The target is a YbaK/aminoacyl-tRNA synthetase-associated domain-containing protein from Pyrobaculum.

Target sequence: MSRISLEDFGEVIRLAEPVRTVKEAARAVGVEEGKIVKTLVVKCGGEFKAYIIRGTKKLDLKKLGCSMATPQEVLNMTGYPVGGVPPVLNIPVYIDIDLLKDEYVYGGGGDDYSLLKFQPRVLVERGVAKPVEL

Starting minibinder: MARRLTREERERELAEAFAYFLKRAGRFSEEEIERKVRRLRRIIREKGGKEKVKKLMKEETEGVAYWIVDEYVDNFYAQE

The predicted pose of the binder on its target:
Amino acid sequence: MSRISLEDFGEVIRLAEPVRTVKEAARAVGVEEGKIVKTLVVKCGGEFKAYIIRGTKKLDLKKLGCSMATPQEVLNMTGYPVGGVPPVLNIPVYIDIDLLKDEYVYGGGGDDYSLLKFQPRVLVERGVAKPVEL
Amino acid sequence: MARRLTREERERELAEAFAYFLKRAGRFSEEEIERKVRRLRRIIREKGGKEKVKKLMKEETEGVAYWIVDEYVDNFYAQE
């Protein structure tokens, strides 16, 4: 369903069972929870965009002037189910600058059974995500 | 889309998210989903509180989206 090849940006990791929590995802790939990231799709003043943050962090949507895109809106706008949204999309993507400290992190891989291991810096270098302080 | 959503509209969006998760769980009829969504809205309106809403949504959706449930509920209550 993706129009963007995730393999161009990292390693797609297939899981034997779906992961439901940050802790389960971290255990599945053998890393600490801080290495798990999430991609949140939001709507702000009539525009859809996405933010990549650590799975242990919360996005202050009120401060940003945004609200969460509904699950149907996420599917319609990105082609991915909420919970599986990868960090590379056809809508504007912003990445928490804190993530640039890490060589690699693990985010959504497109469905319940996939993760993407990627380098946050690569997303910025290739212009597919803009760093922001959150 | 240009204007801020009312509380009623935000409640409807949270309810729609819950309906989406129940449908994704794949074990409920449309009638059951409608009933569960009404229960959620009643809890919200009757001061059920954020943690009760989270618990209900997680128990009924069987956890594929546990962390995302928290995001939707937290966002709904943060707008108060």

Every structure and binding outcome here comes from prediction, and nothing was measured.

What does Val64Ala/Ala78Lys do to the starting binder?

Result: The candidate is a poorer predicted binder. Loop position 64 only grazes the target's Arg20 with either side chain. In helix 4, the binder's new Lys78 hydrogen-bonds to the backbone of target Cys66, but the pose shifts and binder Glu71 loses its salt bridge to target Lys58. The new bond may not repay that disturbance, and the starting design remains the incumbent, the best so far.

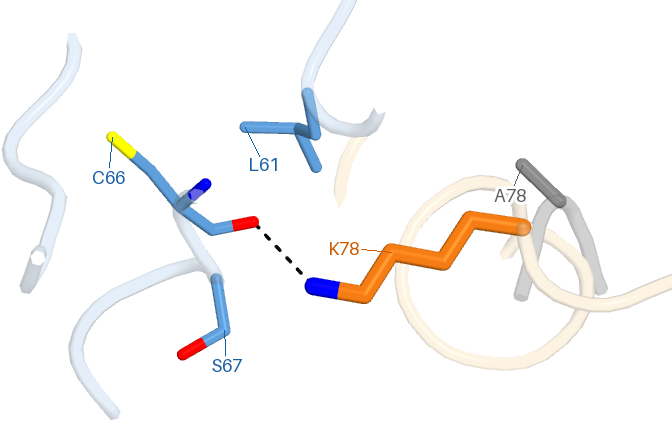
Ala78Lys near target Leu61, Cys66 and Ser67, with the old side chain gray, the new one orange and target residues blue. These views use one predicted model apiece and draw its polar contacts as dashes; the text follows the consensus of the predictions, so the two can differ.

How does Asp74Thr/Asn75Lys in helix 4 fare?

Result: The pair is predicted to be very harmful, and the complex cannot be modelled reliably. In the incumbent, Asp74 forms a salt bridge with target Lys58, while Asn75 rests against target Leu61 and Met68. Removing an acid and adding a base beside a target lysine probably works against binding.

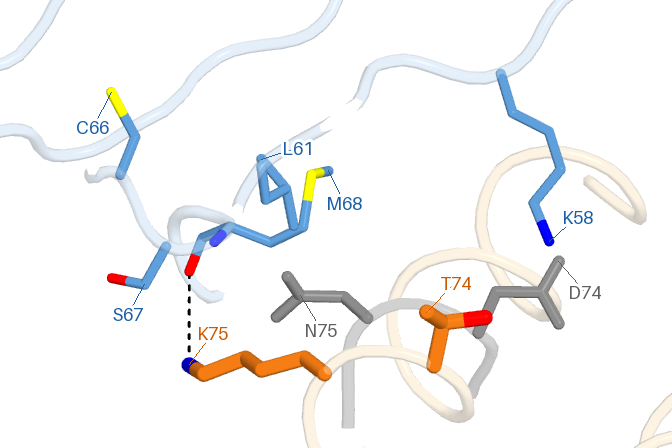
Asp74Thr and Asn75Lys beside target Lys58, Leu61 and Met68.

What about Glu71Leu/Asn75Ser?

Result: This is a poorer predicted binder than the incumbent. The binder's Glu71 pairs with target Lys38 and Lys58 while lying against Leu40. Leucine keeps the Leu40 contact and reaches target Met68, but cannot form salt bridges. Binder Ser75 hydrogen-bonds to the Met68 backbone and leaves Leu61. The lost charge pairing is a plausible cause.

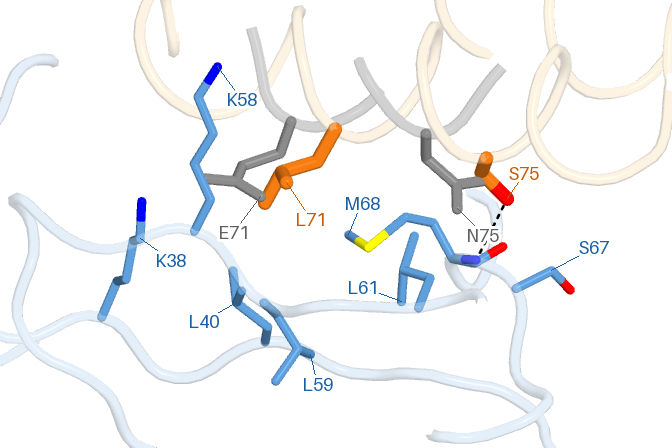
Glu71Leu and Asn75Ser among target Lys38, Leu40, Lys58 and Met68.

Does Tyr20Arg/Gly63Asp change the picture?

Result: The candidate is a much poorer predicted binder, with no dependable placement on the target. Tyr20, in the binder's helix 1, lays its ring against target Pro71, a pairing that suits aromatic side chains. Arginine gives up that ring. Replacing Gly63, which only brushes target Arg20, could also restrict the binder's loop.

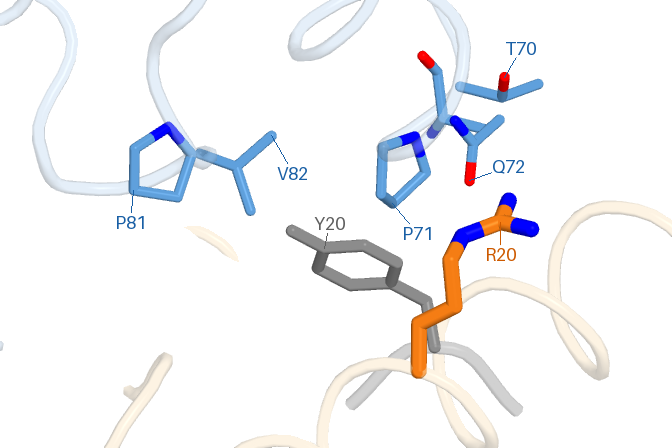
Tyr20Arg near target Thr70, Pro71 and Gln72.

What happens with Glu13Arg/Asn75Lys?

Result: These mutations are predicted to be strongly harmful, and no trustworthy complex emerges. Binder Glu13, in helix 1, lies near the target's acidic Glu73 but forms a salt bridge with its Lys43. Arginine would turn that attraction into repulsion. Lys75 again puts a long, charged side chain by target Leu61 and Met68, so either mutation could be responsible.

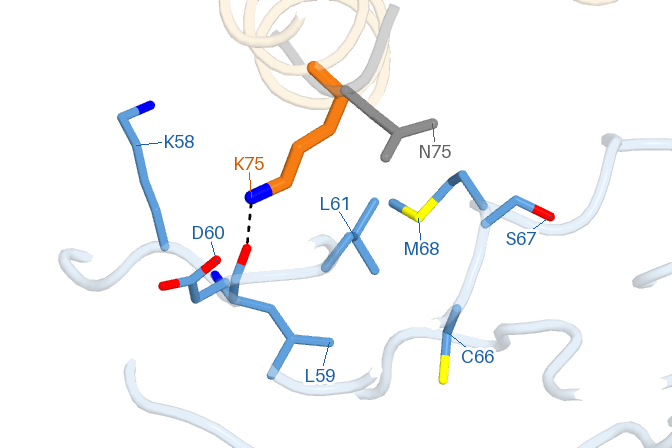
Asn75Lys near target Lys58, Leu61 and Met68.

How does Tyr72Arg/Asp74Glu compare with the incumbent?

Result: It is a far poorer predicted binder, and its position on the target is uncertain. The binder's Tyr72, in helix 4, covers the target stretch from Met68 to Pro71 and hydrogen-bonds to the Ala69 backbone. Glu74 preserves the charge facing target Lys58, so the lost tyrosine looks the likelier cause, although the extra length of glutamate may matter too.

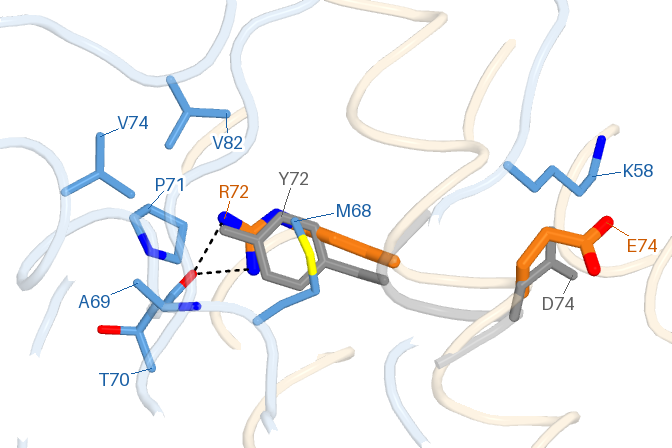
Tyr72Arg and Asp74Glu with target Lys58, Met68, Ala69 and Pro71.

What follows from Tyr20Leu/Glu71Tyr?

Result: The combination is predicted to be very harmful, leaving no reliable model of the complex. The binder gives up both the ring against target Pro71 and the acid between target Lys38 and Lys58. Tyrosine at 71 is bulky and neutral, probably an awkward match for that charged site.

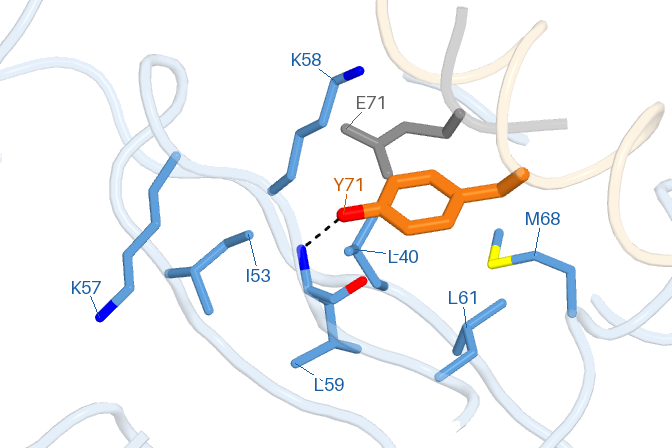
Glu71Tyr near target Leu40, Lys58 and Met68.

And Glu71Asp/Tyr72Leu?

Result: A poorer predicted binder comes out of this pair. The binder's shorter Asp71 still reaches target Lys38 and Leu40, but misses Lys58. Leu72 touches only target Met68, losing the broad coverage and hydrogen bond of tyrosine. Binder Trp67 gains contacts with target Ala25 and Ile36, apparently too little to compensate.

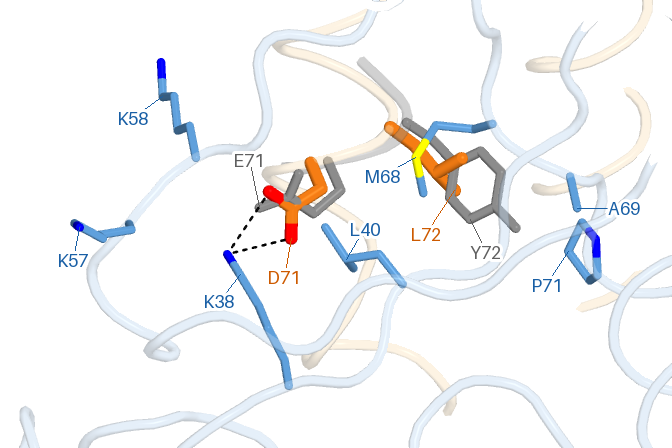
Glu71Asp and Tyr72Leu among target Lys38, Lys58, Met68 and Pro71.

What is the effect of Tyr20Leu/Tyr66Phe?

Result: The candidate is a much poorer predicted binder and cannot be placed with confidence. Binder Tyr66, in helix 4, leans on target Thr21, and phenylalanine removes only its hydroxyl. Suspicion falls more on position 20, since every candidate lacking that tyrosine over target Pro71 fares this badly, though always alongside another mutation.

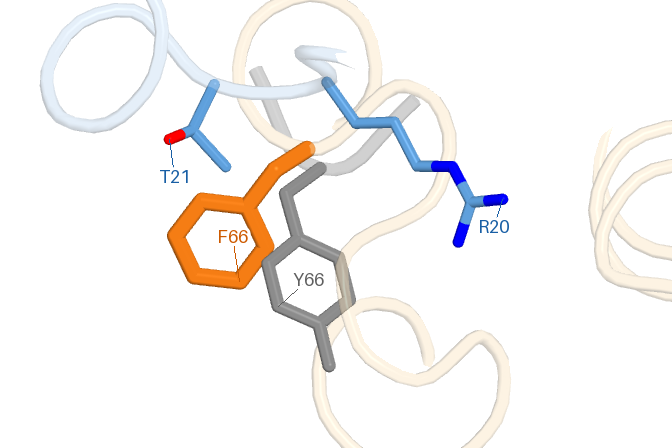
Tyr66Phe beside target Arg20 and Thr21.

Where does Val64Trp/Tyr72Val lead?

Result: It is predicted to be severely harmful, with no credible bound arrangement. Valine at binder position 72 is probably too short to span target Met68 through Pro71, and it has no hydroxyl to offer Ala69. Trp64 also adds considerable bulk to a binder loop that only skims target Arg20.

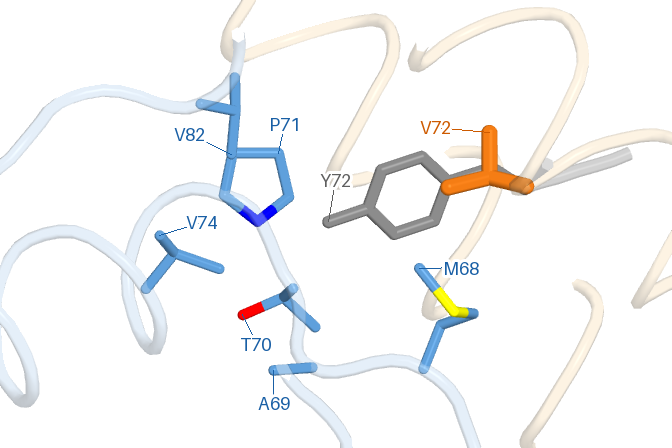
Tyr72Val near target Met68, Ala69, Thr70 and Pro71.

What does Ala2Ser/Gln79Tyr do?

Result: The candidate is a far better predicted binder and becomes the incumbent. Near the end of helix 4, Gln79 hardly reaches target Lys62. Tyr79 lies against that lysine and hydrogen-bonds to the backbone of target Cys66. A tyrosine can cover a lysine's hydrocarbon stem while its hydroxyl finds a polar partner, which may explain the gain. Binder Ser2 also meets target Gly45, where alanine had no lasting contact, so the credit may be shared.

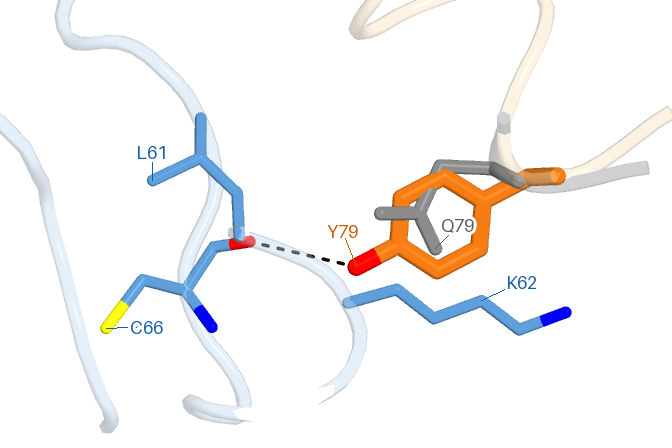
Gln79Tyr with target Leu61, Lys62 and Cys66.

With those mutations kept, how does Glu13Asn/Ala78Leu fare?

Result: It is a poorer predicted binder than the new incumbent. Binder Asn13 stays against target Thr70 but loses the salt bridge to Lys43. Leu78 gains contact with target Leu61 and Lys62, yet its neighbor Tyr79 loses the bond to target Cys66. The added nonpolar contact seems not to cover these polar losses.

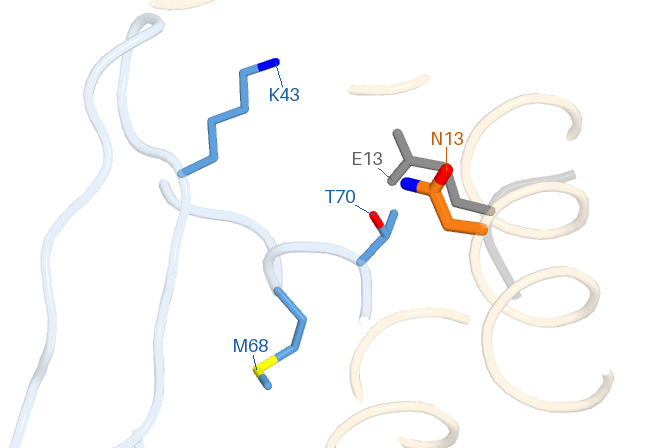
Glu13Asn near target Lys43, Met68 and Thr70.

What about Tyr66Asp/Asn75Gly?

Result: The pair is predicted to be helpful and is carried forward. Both positions actually touch the target less: Asp66 only grazes target Arg20 and Thr21, and Gly75 keeps just a faint contact with Leu61. Elsewhere, binder Glu71 settles against target Lys38, Tyr72 reaches Val82, and Tyr79 adds a hydrogen bond to the Leu61 backbone. Smaller side chains may let helix 4 seat more closely, and an acid may suit the surroundings of Arg20.

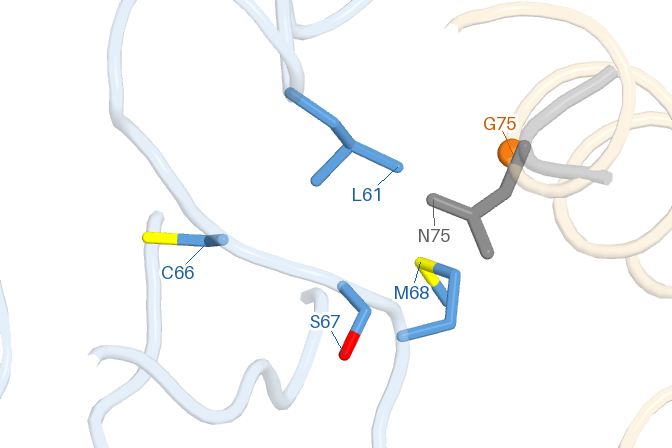
Asn75Gly near target Leu61, Ser67 and Met68.

How does the binder respond to Asp70Trp/Asp74Asn?

Result: It becomes a poorer predicted binder, so the incumbent stays. Both aspartates in helix 4 lie near target Lys58, Asp70 loosely and Asp74 in a salt bridge. Trp70 finds no consistent partner, and neutral Asn74 merely brushes the lysine. Asparagine is close to aspartate in shape, which suggests that charge is what counts here.

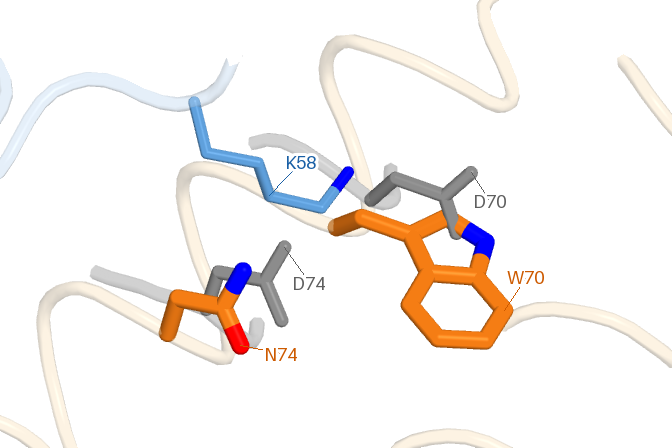
Asp70Trp and Asp74Asn beside target Lys58.

What comes of Glu13Asp/Glu62Pro?

Result: This candidate is a better predicted binder and takes over as incumbent. Binder Asp13 keeps the salt bridge to target Lys43 and the contact with Thr70, without sitting close to the target's like-charged Glu73. Pro62 gains a backbone hydrogen bond to target Arg20, perhaps by stiffening a loop where glutamate had no stable contact. Binder Arg4 also meets target Gly65. The gain comes even though binder Arg24 loses its bonds to target Val82 and Asp112.

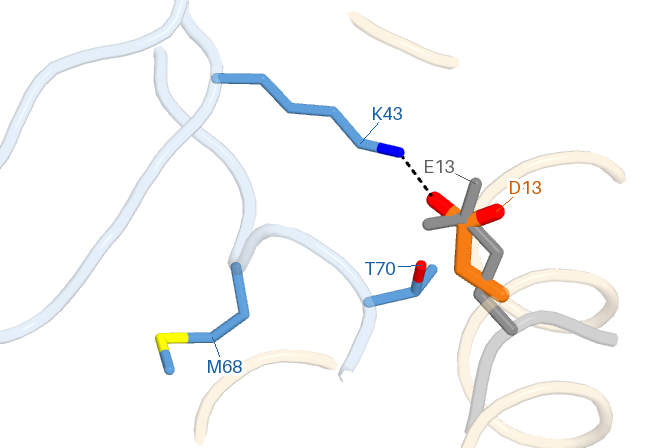
Glu13Asp with target Lys43, Met68 and Thr70.

What does Trp67Ala/Tyr79Glu bring?

Result: These helix 4 mutations are predicted to be harmful. Binder Trp67 lies against target Lys38 and Gly83, and alanine gives up those contacts, making a backbone hydrogen bond with target Arg20 instead. Glu79 holds no lasting contact, even with target Lys62 nearby. Both rings probably supply a fit that the replacements cannot.

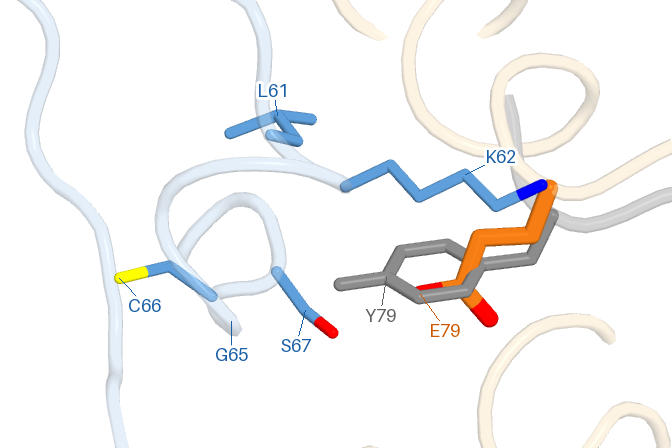
Tyr79Glu near target Leu61, Lys62 and Cys66.

How about Asp13Leu/Tyr79Leu?

Result: The incumbent is the better predicted binder of the two. Binder Leu13 loses the salt bridge to target Lys43 and scarcely meets Thr70. Leu79 still contacts target Leu61 and Lys62 and adds Ser67, but lacks the hydroxyl that bonds to the backbone of Leu61 and Cys66. Nonpolar contact alone appears insufficient in at least one of these places.

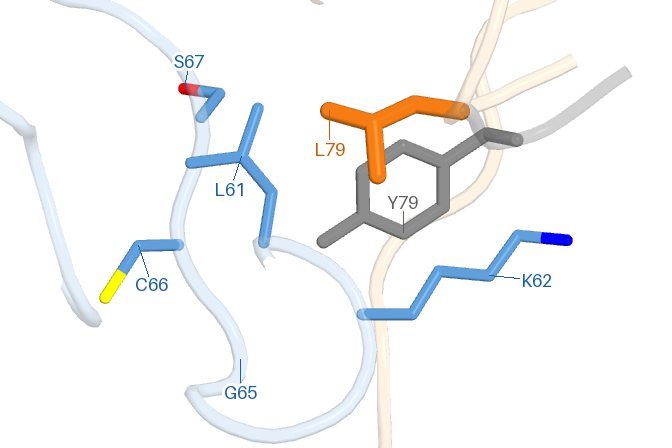
Tyr79Leu near target Leu61, Lys62, Cys66 and Ser67.

What is the outcome of Tyr72Phe/Gly75Trp?

Result: The pair is predicted to be harmful and is not kept. Binder Phe72 still covers target Met68, Thr70 and Pro71, but loses Val82 and the hydrogen bond to Ala69. Trp75 spreads over target Leu61, Ser67 and Met68, while binder Tyr79 no longer rests against Leu61. The missing hydroxyl, crowding by tryptophan, or both could account for this.

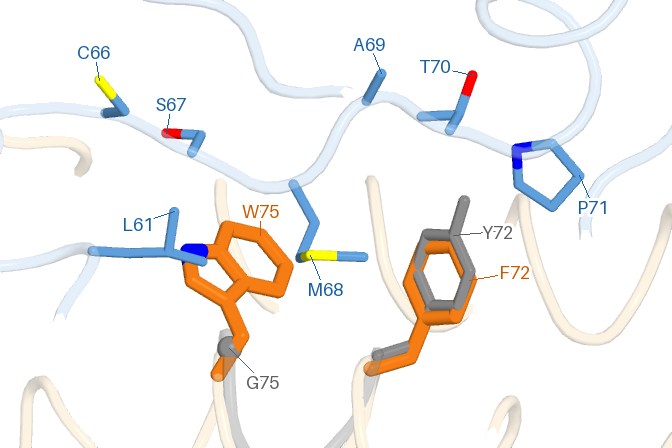
Tyr72Phe and Gly75Trp among target Leu61, Met68, Ala69 and Pro71.

The best design overall carries Ala2Ser/Glu13Asp/Glu62Pro/Tyr66Asp/Asn75Gly/Gln79Tyr. It is a far better predicted binder than the start, with a confidently modelled interface.

Its sequence: MSRRLTREERERDLAEAFAYFLKRAGRFSEEEIERKVRRLRRIIREKGGKEKVKKLMKEETPGVADWIVDEYVDGFYAYE

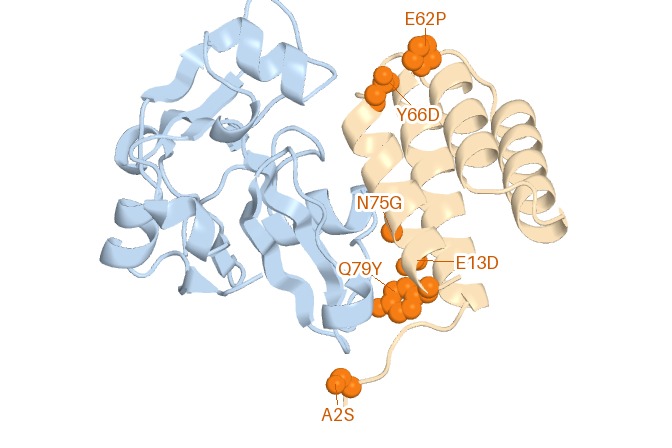
The whole final complex, with the target pale blue, the binder pale orange and side chains that differ from the start as orange spheres.

What, then, does this target want from a binder? Since the mutations all come in pairs, the role of each position is an inference. The predictions favor tyrosines at binder position 20, against target Pro71; at 72, along Met68 to Pro71 and bonded to Ala69; and at 79, against Leu61 and Lys62 and bonded to the nearby backbone. The binder's Phe21, Trp67 and Ile68 add nonpolar contact around target Val82 and Gly83.

They also favor acids facing the target's lysines: aspartate at binder position 13 for Lys43, the longer glutamate at 71 for both Lys38 and Lys58, and aspartate at 74 for Lys58. Glycine at 75 appears to leave useful room, while the binder's Pro62 and Asp66 engage target Arg20 in the best design.

The predictions argue against neutralizing or reversing those acids, replacing those tyrosines, or putting large side chains at binder positions 75 and 78. Extra contact at a mutated position tends not to pay when established salt bridges or hydrogen bonds are lost along with it.